# Substitutions in a helical minibinder against ribosomal protein uL10

The starting design was a 63-residue minibinder made of two helices joined by a short turn, and it could not be placed on its target with any confidence. That target was large ribosomal subunit protein uL10 from Alphaproteobacteria. All structures and outcomes here came from computation, not from experiment.

Target sequence: MNRAEKREFVTWLNKIFQESGSVVVAHYSGLTVSQMSDLRSKIGEAGGAVKVAKNTLAKIALQGTKSESMANLFTGQTLIAYSEDPIVAPKVAVDFAKANDKLVILGGSMGAVSLSVDAVKSLASLPSLNELRAKLVGMISTPATRVAQVIKAPAGQVARVIGAYAQKGEAA

Starting binder: SEAIYRRIRRLERQMVRTIMWMAITQVRMRDEGPTRELKRTLRDLGAELARILRGLARAWALL

A model of the two together, with the target as the first chain:
């Protein structure tokens, strides 16, 4: 790749870091070509994409973005999974990593916020919209006490209740 | 009735995004400690979720 092609690639990757809903960074050392194709296919079906970039180019592309702290993640054989929908890239990457231990999640970003491995896993474990609908219908169909407590609760308690509810849906 | 369904879908998308940010904020509070900024962020997200849930309850009552 010549200097002009490197600049074009860096410009394009900078836009990805700025415009994606989420970005996940992972090690892919040891994945076969077939396994990498499977990952690309699965994330593509869900509405995201995978890109392998030289770590130096990725670090340059991060400069001047709010996700610049991700630069430390780009060591070794790394790939970038990204999507407009913030849940897609984390969900597909984490699910793939559960099935294949050669893909190791390093972290990511969502807008200006840097995501730890645990934050990426937490996003991947959020209930689907249908699961959330079911929980909310059940909550509204229960005695008025539960609904009133959610509506009247201090913001911190609401966050804990909904967070626990999301984790409970995952565990089931 | 189509307007009510469009409002419900919009509120549901807002709900999902709010829950997503709350989950991230809770992980950050665990990892970085419950700083004043993170506490405020979580409080504001919780208030937004409460408004969304009230909006959903109201919209569902009109179906």
């Amino acid at each position: 790749m010549n200097r002009a092609e490197k600049r074009e690639f860096v410009t394009w990757l900078n836009k990805i870091f700025q415009e994606s809903g989420s970005v996940v960074v992972a090690h892919y050392s040891g994945l076969t070509v077939s396994q990498m194709s499977d990952l690309r296919s699965k994330i593509g079906e869900a509405g995201g994409a995978v890109k392998v970039a030289k770590n130096t180019l990725a670090k340059i592309a991060l400069q001047g973005t709010k996700s610049e702290s991700m630069a430390n993640l780009f060591t070794g054989q790394t790939l970038i999974a990204y999507s407009e929908d913030p849940i897609v890239a984390p969900k597909v990457a984490v699910d793939f990593a559960k099935a294949n231990d050669k893909l190791v999640i390093l972290g990511g970003s969502m807008g200006a916020v840097s995501l730890s491995v645990d934050a990426v896993k937490s996003l991947a474990s959020l209930p689907s919209l249908n699961e959330l609908r079911a929980k909310l219908v059940g909550m509204i169909s229960t005695p008025a006490t539960r609904v009133a407590q959610v509506i009247k609760a201090p913001a911190g308690q609401v966050a804990r209740v909904i967070g626990a509810y999301a984790q409970k849906g995952e565990a089931a | 009735s189509e307007a009510i369904y469009r409002r419900i879908r919009r509120l549901e998308r807002q709900m999902v995004r709010t829950i997503m940010w709350m989950a991230i904020t809770q992980v950050r509070m665990r990892d970085e400690g419950p700083t004043r900024e993170l506490k405020r962020t979580l409080r504001d997200l919780g208030a937004e979720l409460a408004r969304i849930l009230r909006g959903l309850a109201r919209a569902w009552a009109l179906l």

Each design was made from the current lead, meaning the best-ranked sequence up to that point, and was compared with it. Substitutions were always in the binder, and target residues are identified as such.

## I24V

When I24V was applied to the binder, predicted binding went up. The design now had a defined pose, with V24 on helix 1 resting against target M110, L115 and L123. Valine keeps the branched, hydrophobic character of isoleucine but is one carbon smaller, so it may have fitted this nonpolar patch more easily. The I24V design became the current lead.

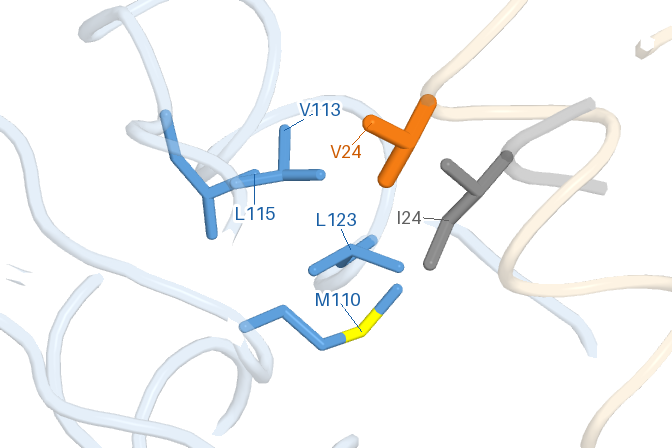
I24V beside target M110, V113, L115 and L123, with the old side chain in gray, the new one in orange and target residues in blue. Throughout, dashed lines are the polar contacts of just the one model drawn; the text follows the consensus of the predictions, so the two can differ.

## K39Q and L53M

In this model, K39Q with L53M appeared to leave the binder far worse at binding the target. Both sat on helix 2, where K39 had made no consistent target contact and L53 had leaned on target I162. The variant had no reliable placement. Disturbed packing at position 53 seemed the likelier cause, but neither substitution was tested alone, and neither was kept.

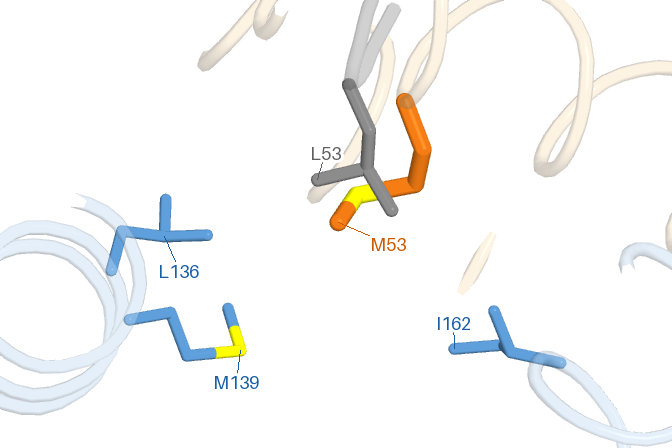
L53M with target L136, M139 and I162.

## L63K

Carrying L63K, the binder was predicted to attach about as firmly as the current lead. The pose shifted, but neither leucine nor lysine at the binder's C-terminus held a steady contact with the target, which probably explained why a charge was tolerated. The lead kept L63.

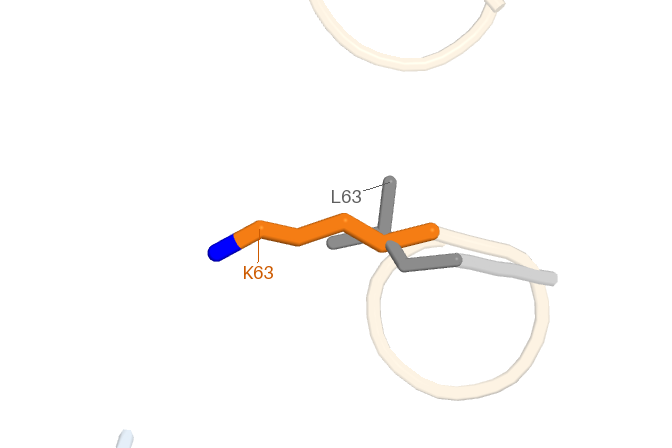
L63K, with the old binder laid onto the new pose and no target residue near enough to draw.

## W60H

The W60H variant bound the target worse in the prediction. W60, near the end of helix 2, had lain against target I140, and with histidine the pose became uncertain. A smaller, more polar ring presumably covered that hydrophobic side chain less well. Tryptophan stayed.

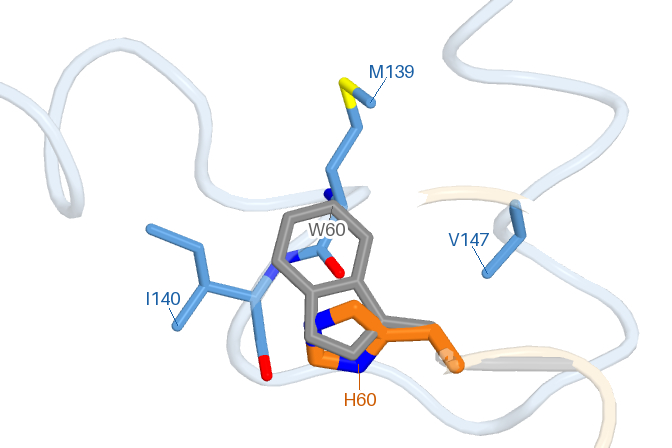
W60H laid onto the earlier design's pose, near target M139, I140 and V147.

## I19T and A23V

As for I19T with A23V, modelled binding was about the same as the current lead's. On helix 1, I19 had touched target L126 and L132, whereas T19 reached only L126. A23 had touched target L126 alone, and V23 added S122 and L123. Binder L53 also traded target I162 for L136. A loss at position 19 may have offset a gain at 23, though the pair could not establish that. The lead was unchanged.

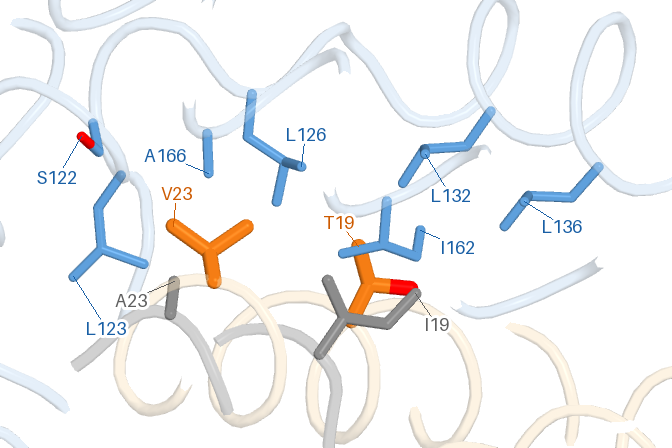
A23V and I19T among target S122, L123, L126, L132, L136 and I162.

## I19Q

When it came to I19Q, predicted binding got worse. Isoleucine had nestled against target L126 and L132, while the glutamine variant found no dependable pose. Leucines offer an amide no side-chain hydrogen-bond partner, so burying one there was probably costly. I19 was retained.

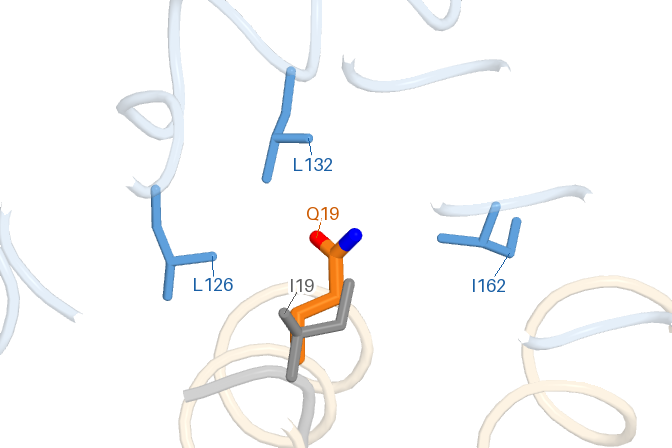
I19Q with target L126, L132 and I162.

## V27M and W60M

With V27M and W60M applied, computed binding went down sharply. V27 on helix 1 had sat against target D118 and A119, and W60 against target I140. Afterward the binder could not be placed reliably. Methionine could have been too long at one site or too slender to replace an indole at the other, but the effects were not separable. Both were dropped.

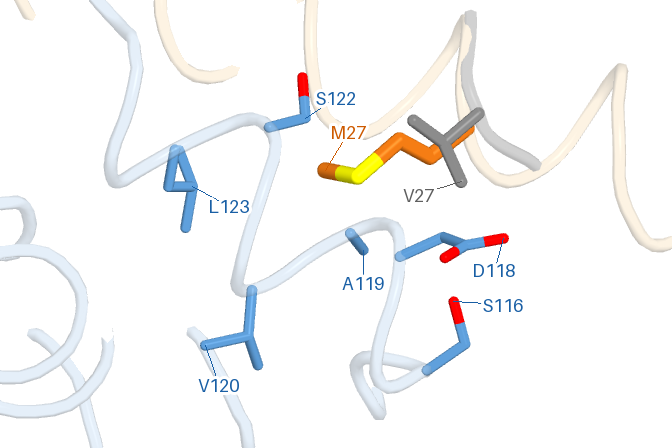
V27M laid onto the earlier design's pose, near target S116, D118, A119 and S122.

## M20R

In this model, M20R appeared to leave the binder much worse at binding. M20, midway along helix 1, had been surrounded by target P86, I87, M110, L123 and L126, and arginine left the pose unresolved. A long, charged side chain was probably a poor match for so nonpolar a pocket. The substitution was not carried forward.

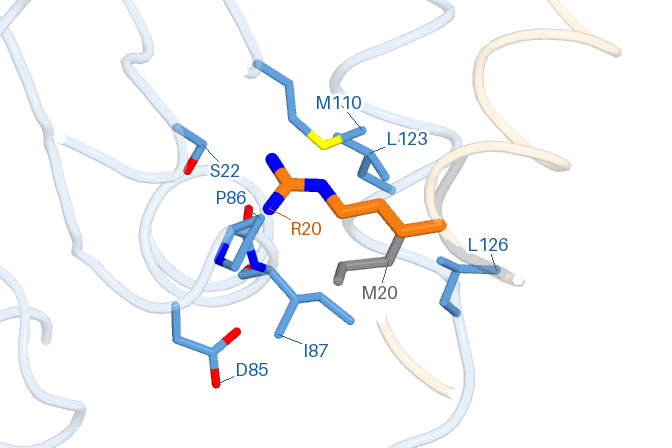
M20R laid onto the earlier design's pose, among target P86, I87, M110, L123 and L126.

## W21M

Carrying W21M, the binder was expected to hold on with roughly equal firmness. Methionine met target M110 and V113 just as tryptophan had, and binder R30 picked up a packing contact with target D118. This suggested that a nonpolar chain could serve at this helix 1 position without an aromatic ring. The lead kept W21.

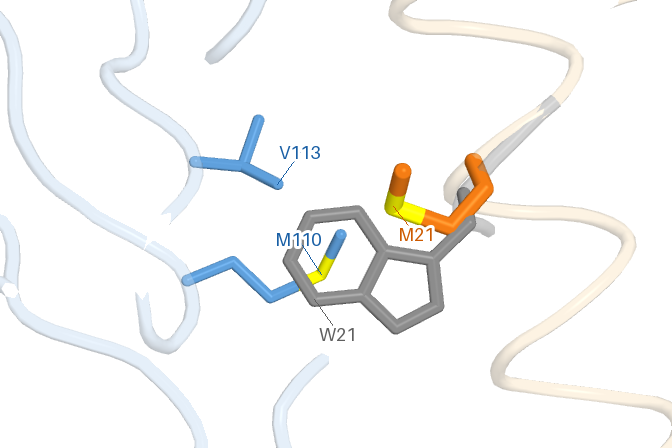
W21M beside target M110 and V113.

## W60R

The W60R variant was predicted to bind far worse. Where tryptophan had covered target I140, arginine gave no trustworthy pose. Together with the milder setback from histidine, this pointed to a need for broad hydrophobic surface at position 60, with a positive charge especially unwelcome. W60 again stayed.

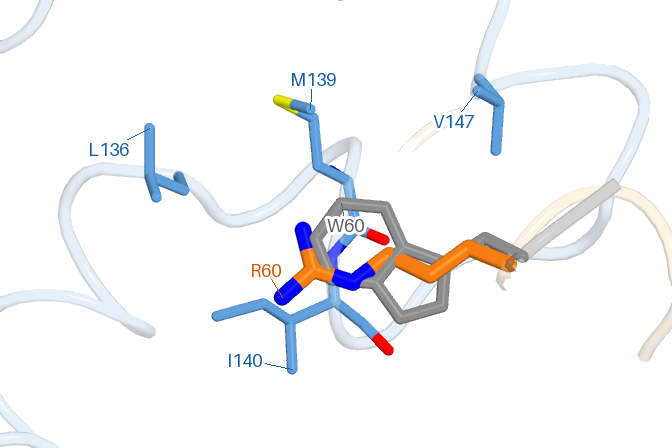
W60R laid onto the earlier design's pose, near target L136, M139, I140 and V147.

## Q26M

Regarding Q26M, the modelled binder held the target much more loosely. Q26 on helix 1 had no lasting target contact, yet the methionine variant lost its defined placement. The contacts did not explain this result. Glutamine was kept.

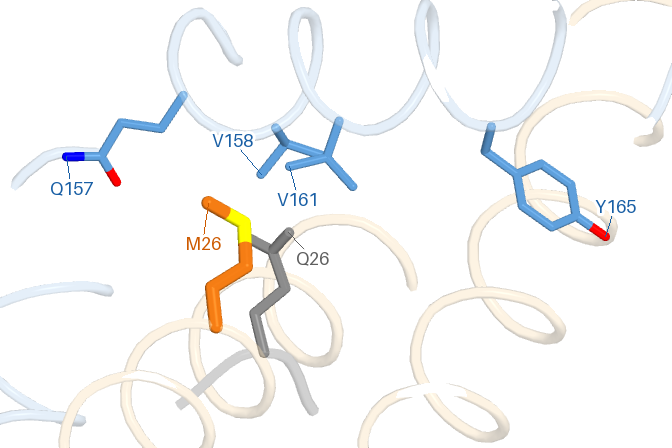
Q26M with target Q157, V158, V161 and Y165.

## M15A

When it came to M15A, computed binding got much worse. M15 on helix 1 had reached target L132 and L136, and the alanine variant had no clear pose. A lone methyl group was probably too short to meet those leucines. The lead retained methionine.

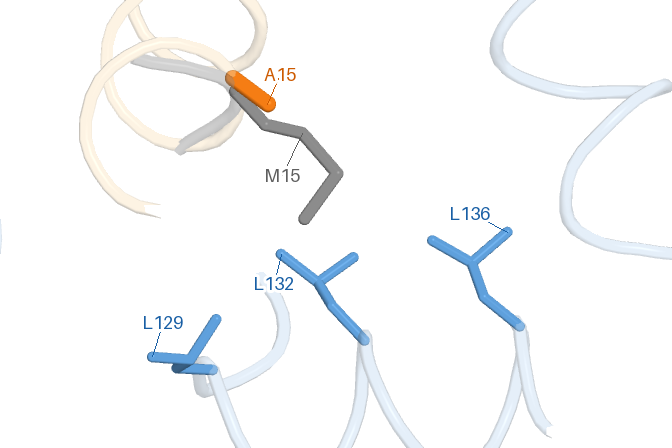
M15A laid onto the earlier design's pose, near target L129, L132 and L136.

## L42M and L49V

Once L42M and L49V were applied, predicted binding went down. On helix 2, L42 had made no regular target contact, while L49 had pressed against target I162. The variant's placement was uncertain. Valine is shorter than leucine and less favorable in a helix, which may have mattered, but an effect of L42M could not be excluded. Both leucines stayed.

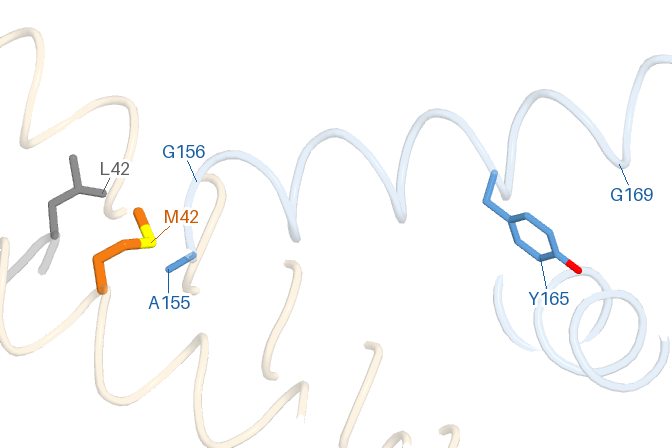
L42M with target A155, G156, Y165 and G169.

## M22Y

In this model, M22Y appeared to make the binder worse at binding. M22 on helix 1 had only grazed target I162, and tyrosine yielded no convincing pose. So light a contact explained little, although a rigid ring may have been harder to accommodate than a flexible chain. M22 was retained.

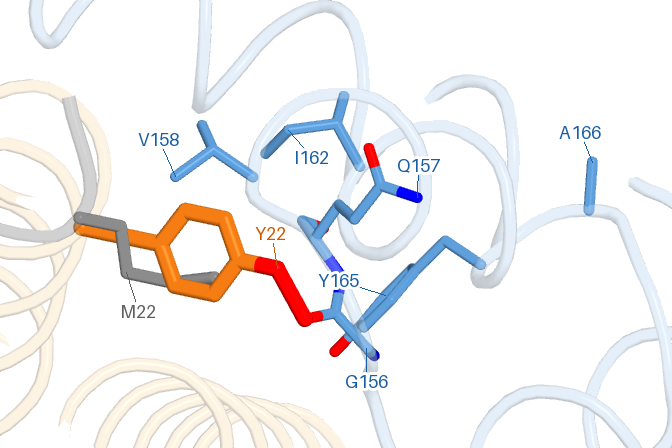
M22Y with target V158, I162, Y165 and A166.

## D31E

Carrying D31E, the binder was predicted to attach more firmly. D31, at the end of helix 1, had sat close to the like-charged target D118. E31 remained near that charge but also formed a hydrogen bond to target S116, while binder R30 lost its salt bridge to target D118. The extra methylene plausibly supplied the reach for a bond that outweighed this loss. The design with I24V and D31E became the current lead.

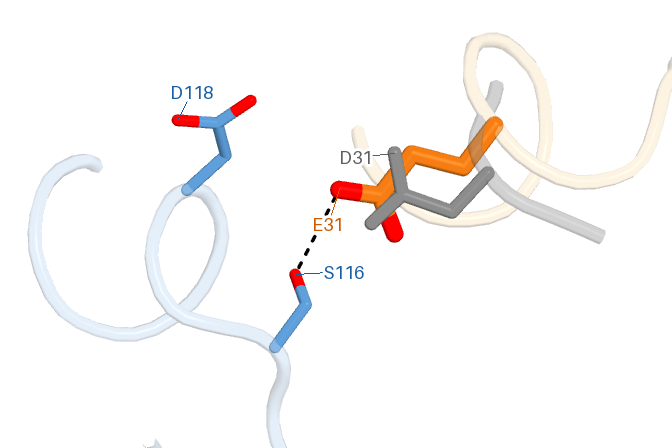
D31E beside target S116 and D118.

## I19L and V27Y

The variant with I19L and V27Y bound far worse in the prediction. In the current lead, I19 had contacted target L126 and I162, and V27 target D118 and A119. The variant could not be positioned with confidence. Crowding by tyrosine would fit the earlier result involving V27M, but both larger residues came with a second substitution, so that remained an inference. The lead was unchanged.

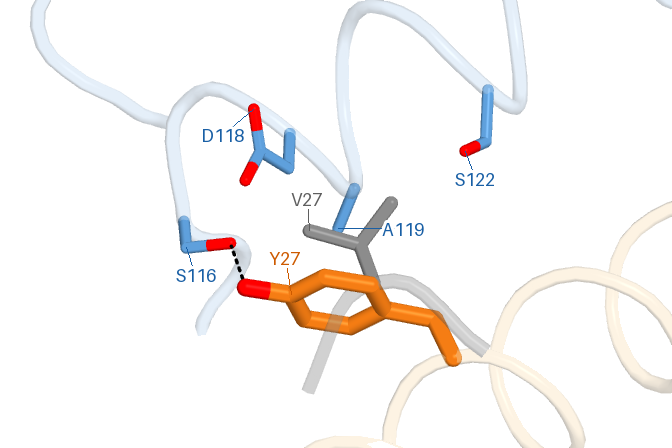
V27Y with target S116, D118, A119 and S122.

## M20A and A23V

As for M20A with A23V, the modelled binder held the target much more tightly. A20 kept methionine's contacts with target P86 and M110 but gave up I87, L123 and L126. V23 spread from target L126 onto S122 and L123, and binder V16 gained target P86 and I87.

Neighboring residues thus covered the surface that methionine had vacated, perhaps letting helix 1 sit more snugly. A23V had brought no net gain alongside I19T, and M20A was never tested alone, so the credit belonged to the pair. Both joined the current lead.

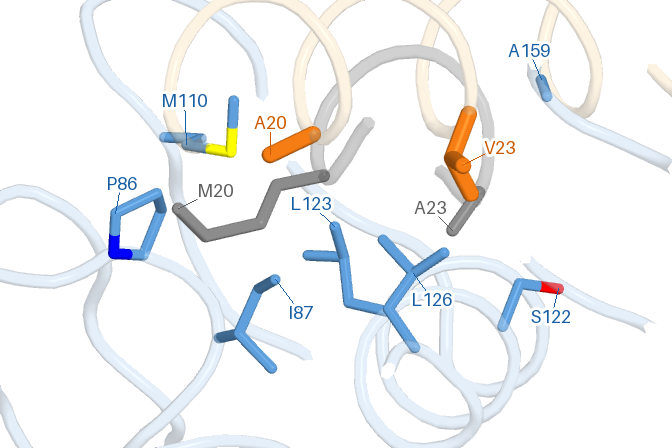
M20A and A23V among target P86, I87, M110, S122, L123 and L126.

## E12W and A20M

When it came to E12W with A20M, predicted binding got far worse. E12 on helix 1 had rested against target R133, and A20 against target P86 and M110. The variant had no settled pose. Tryptophan put bulk in place of an acid beside a positive residue, and the restored methionine may have crowded the interface now that V23 was present. Either could have been responsible, and neither was kept.

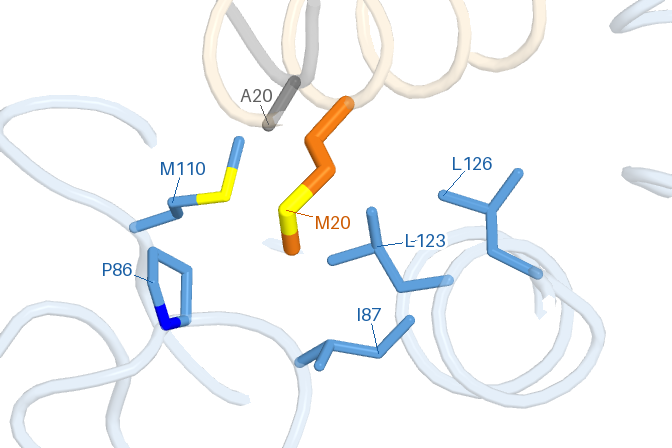
A20M with target P86, I87, M110, L123 and L126.

## The design with M20A, A23V, I24V and D31E

The best design overall carried M20A, A23V, I24V and D31E. It ranked far above the start and had a confidently predicted interface.

Final binder: SEAIYRRIRRLERQMVRTIAWMVVTQVRMREEGPTRELKRTLRDLGAELARILRGLARAWALL

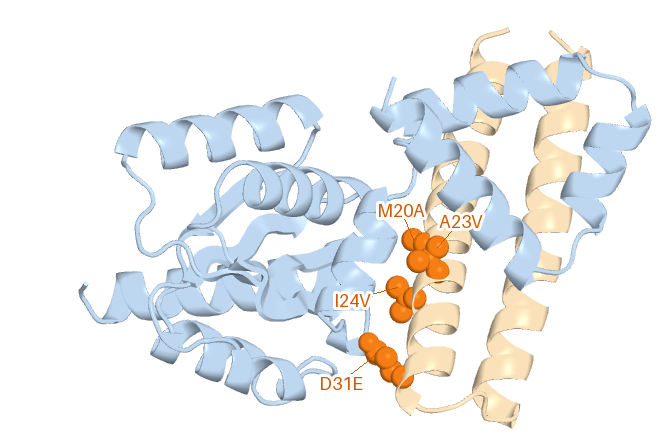
The whole final complex, with the target in pale blue, the binder in pale orange and the side chains that differ from the start as orange spheres.

## What this target wanted from a binder

The predictions favored a mostly hydrophobic face on helix 1 with compact side chains at its center. Binder A20, V23 and V24 shared the target surface formed by P86, M110, L115, S122, L123 and L126. Around them, binder M15 supplied the reach to target L132 and L136, V16 covered target P86, I87 and L129, and I19 met target L126 and I162. Binder position 21 accepted either tryptophan or methionine.

At the polar end of that helix, the favored design had a small V27 against target A119 and a glutamate at 31 long enough to hydrogen-bond to target S116. Binder R30 again formed a salt bridge with target D118 in the final complex. Helix 2 added more nonpolar contact, with L49 on target V158, L53 on target L136, and the large ring of W60 across target L136, V137 and I140.

The predictions disfavored arginine at binder position 20 or 60, histidine at 60, glutamine at 19, alanine at 15, tyrosine at 22 and, for unclear reasons, methionine at 26. Larger residues at 27 and the changes at 12, 49 and 53 also looked risky, though that evidence came only from paired substitutions.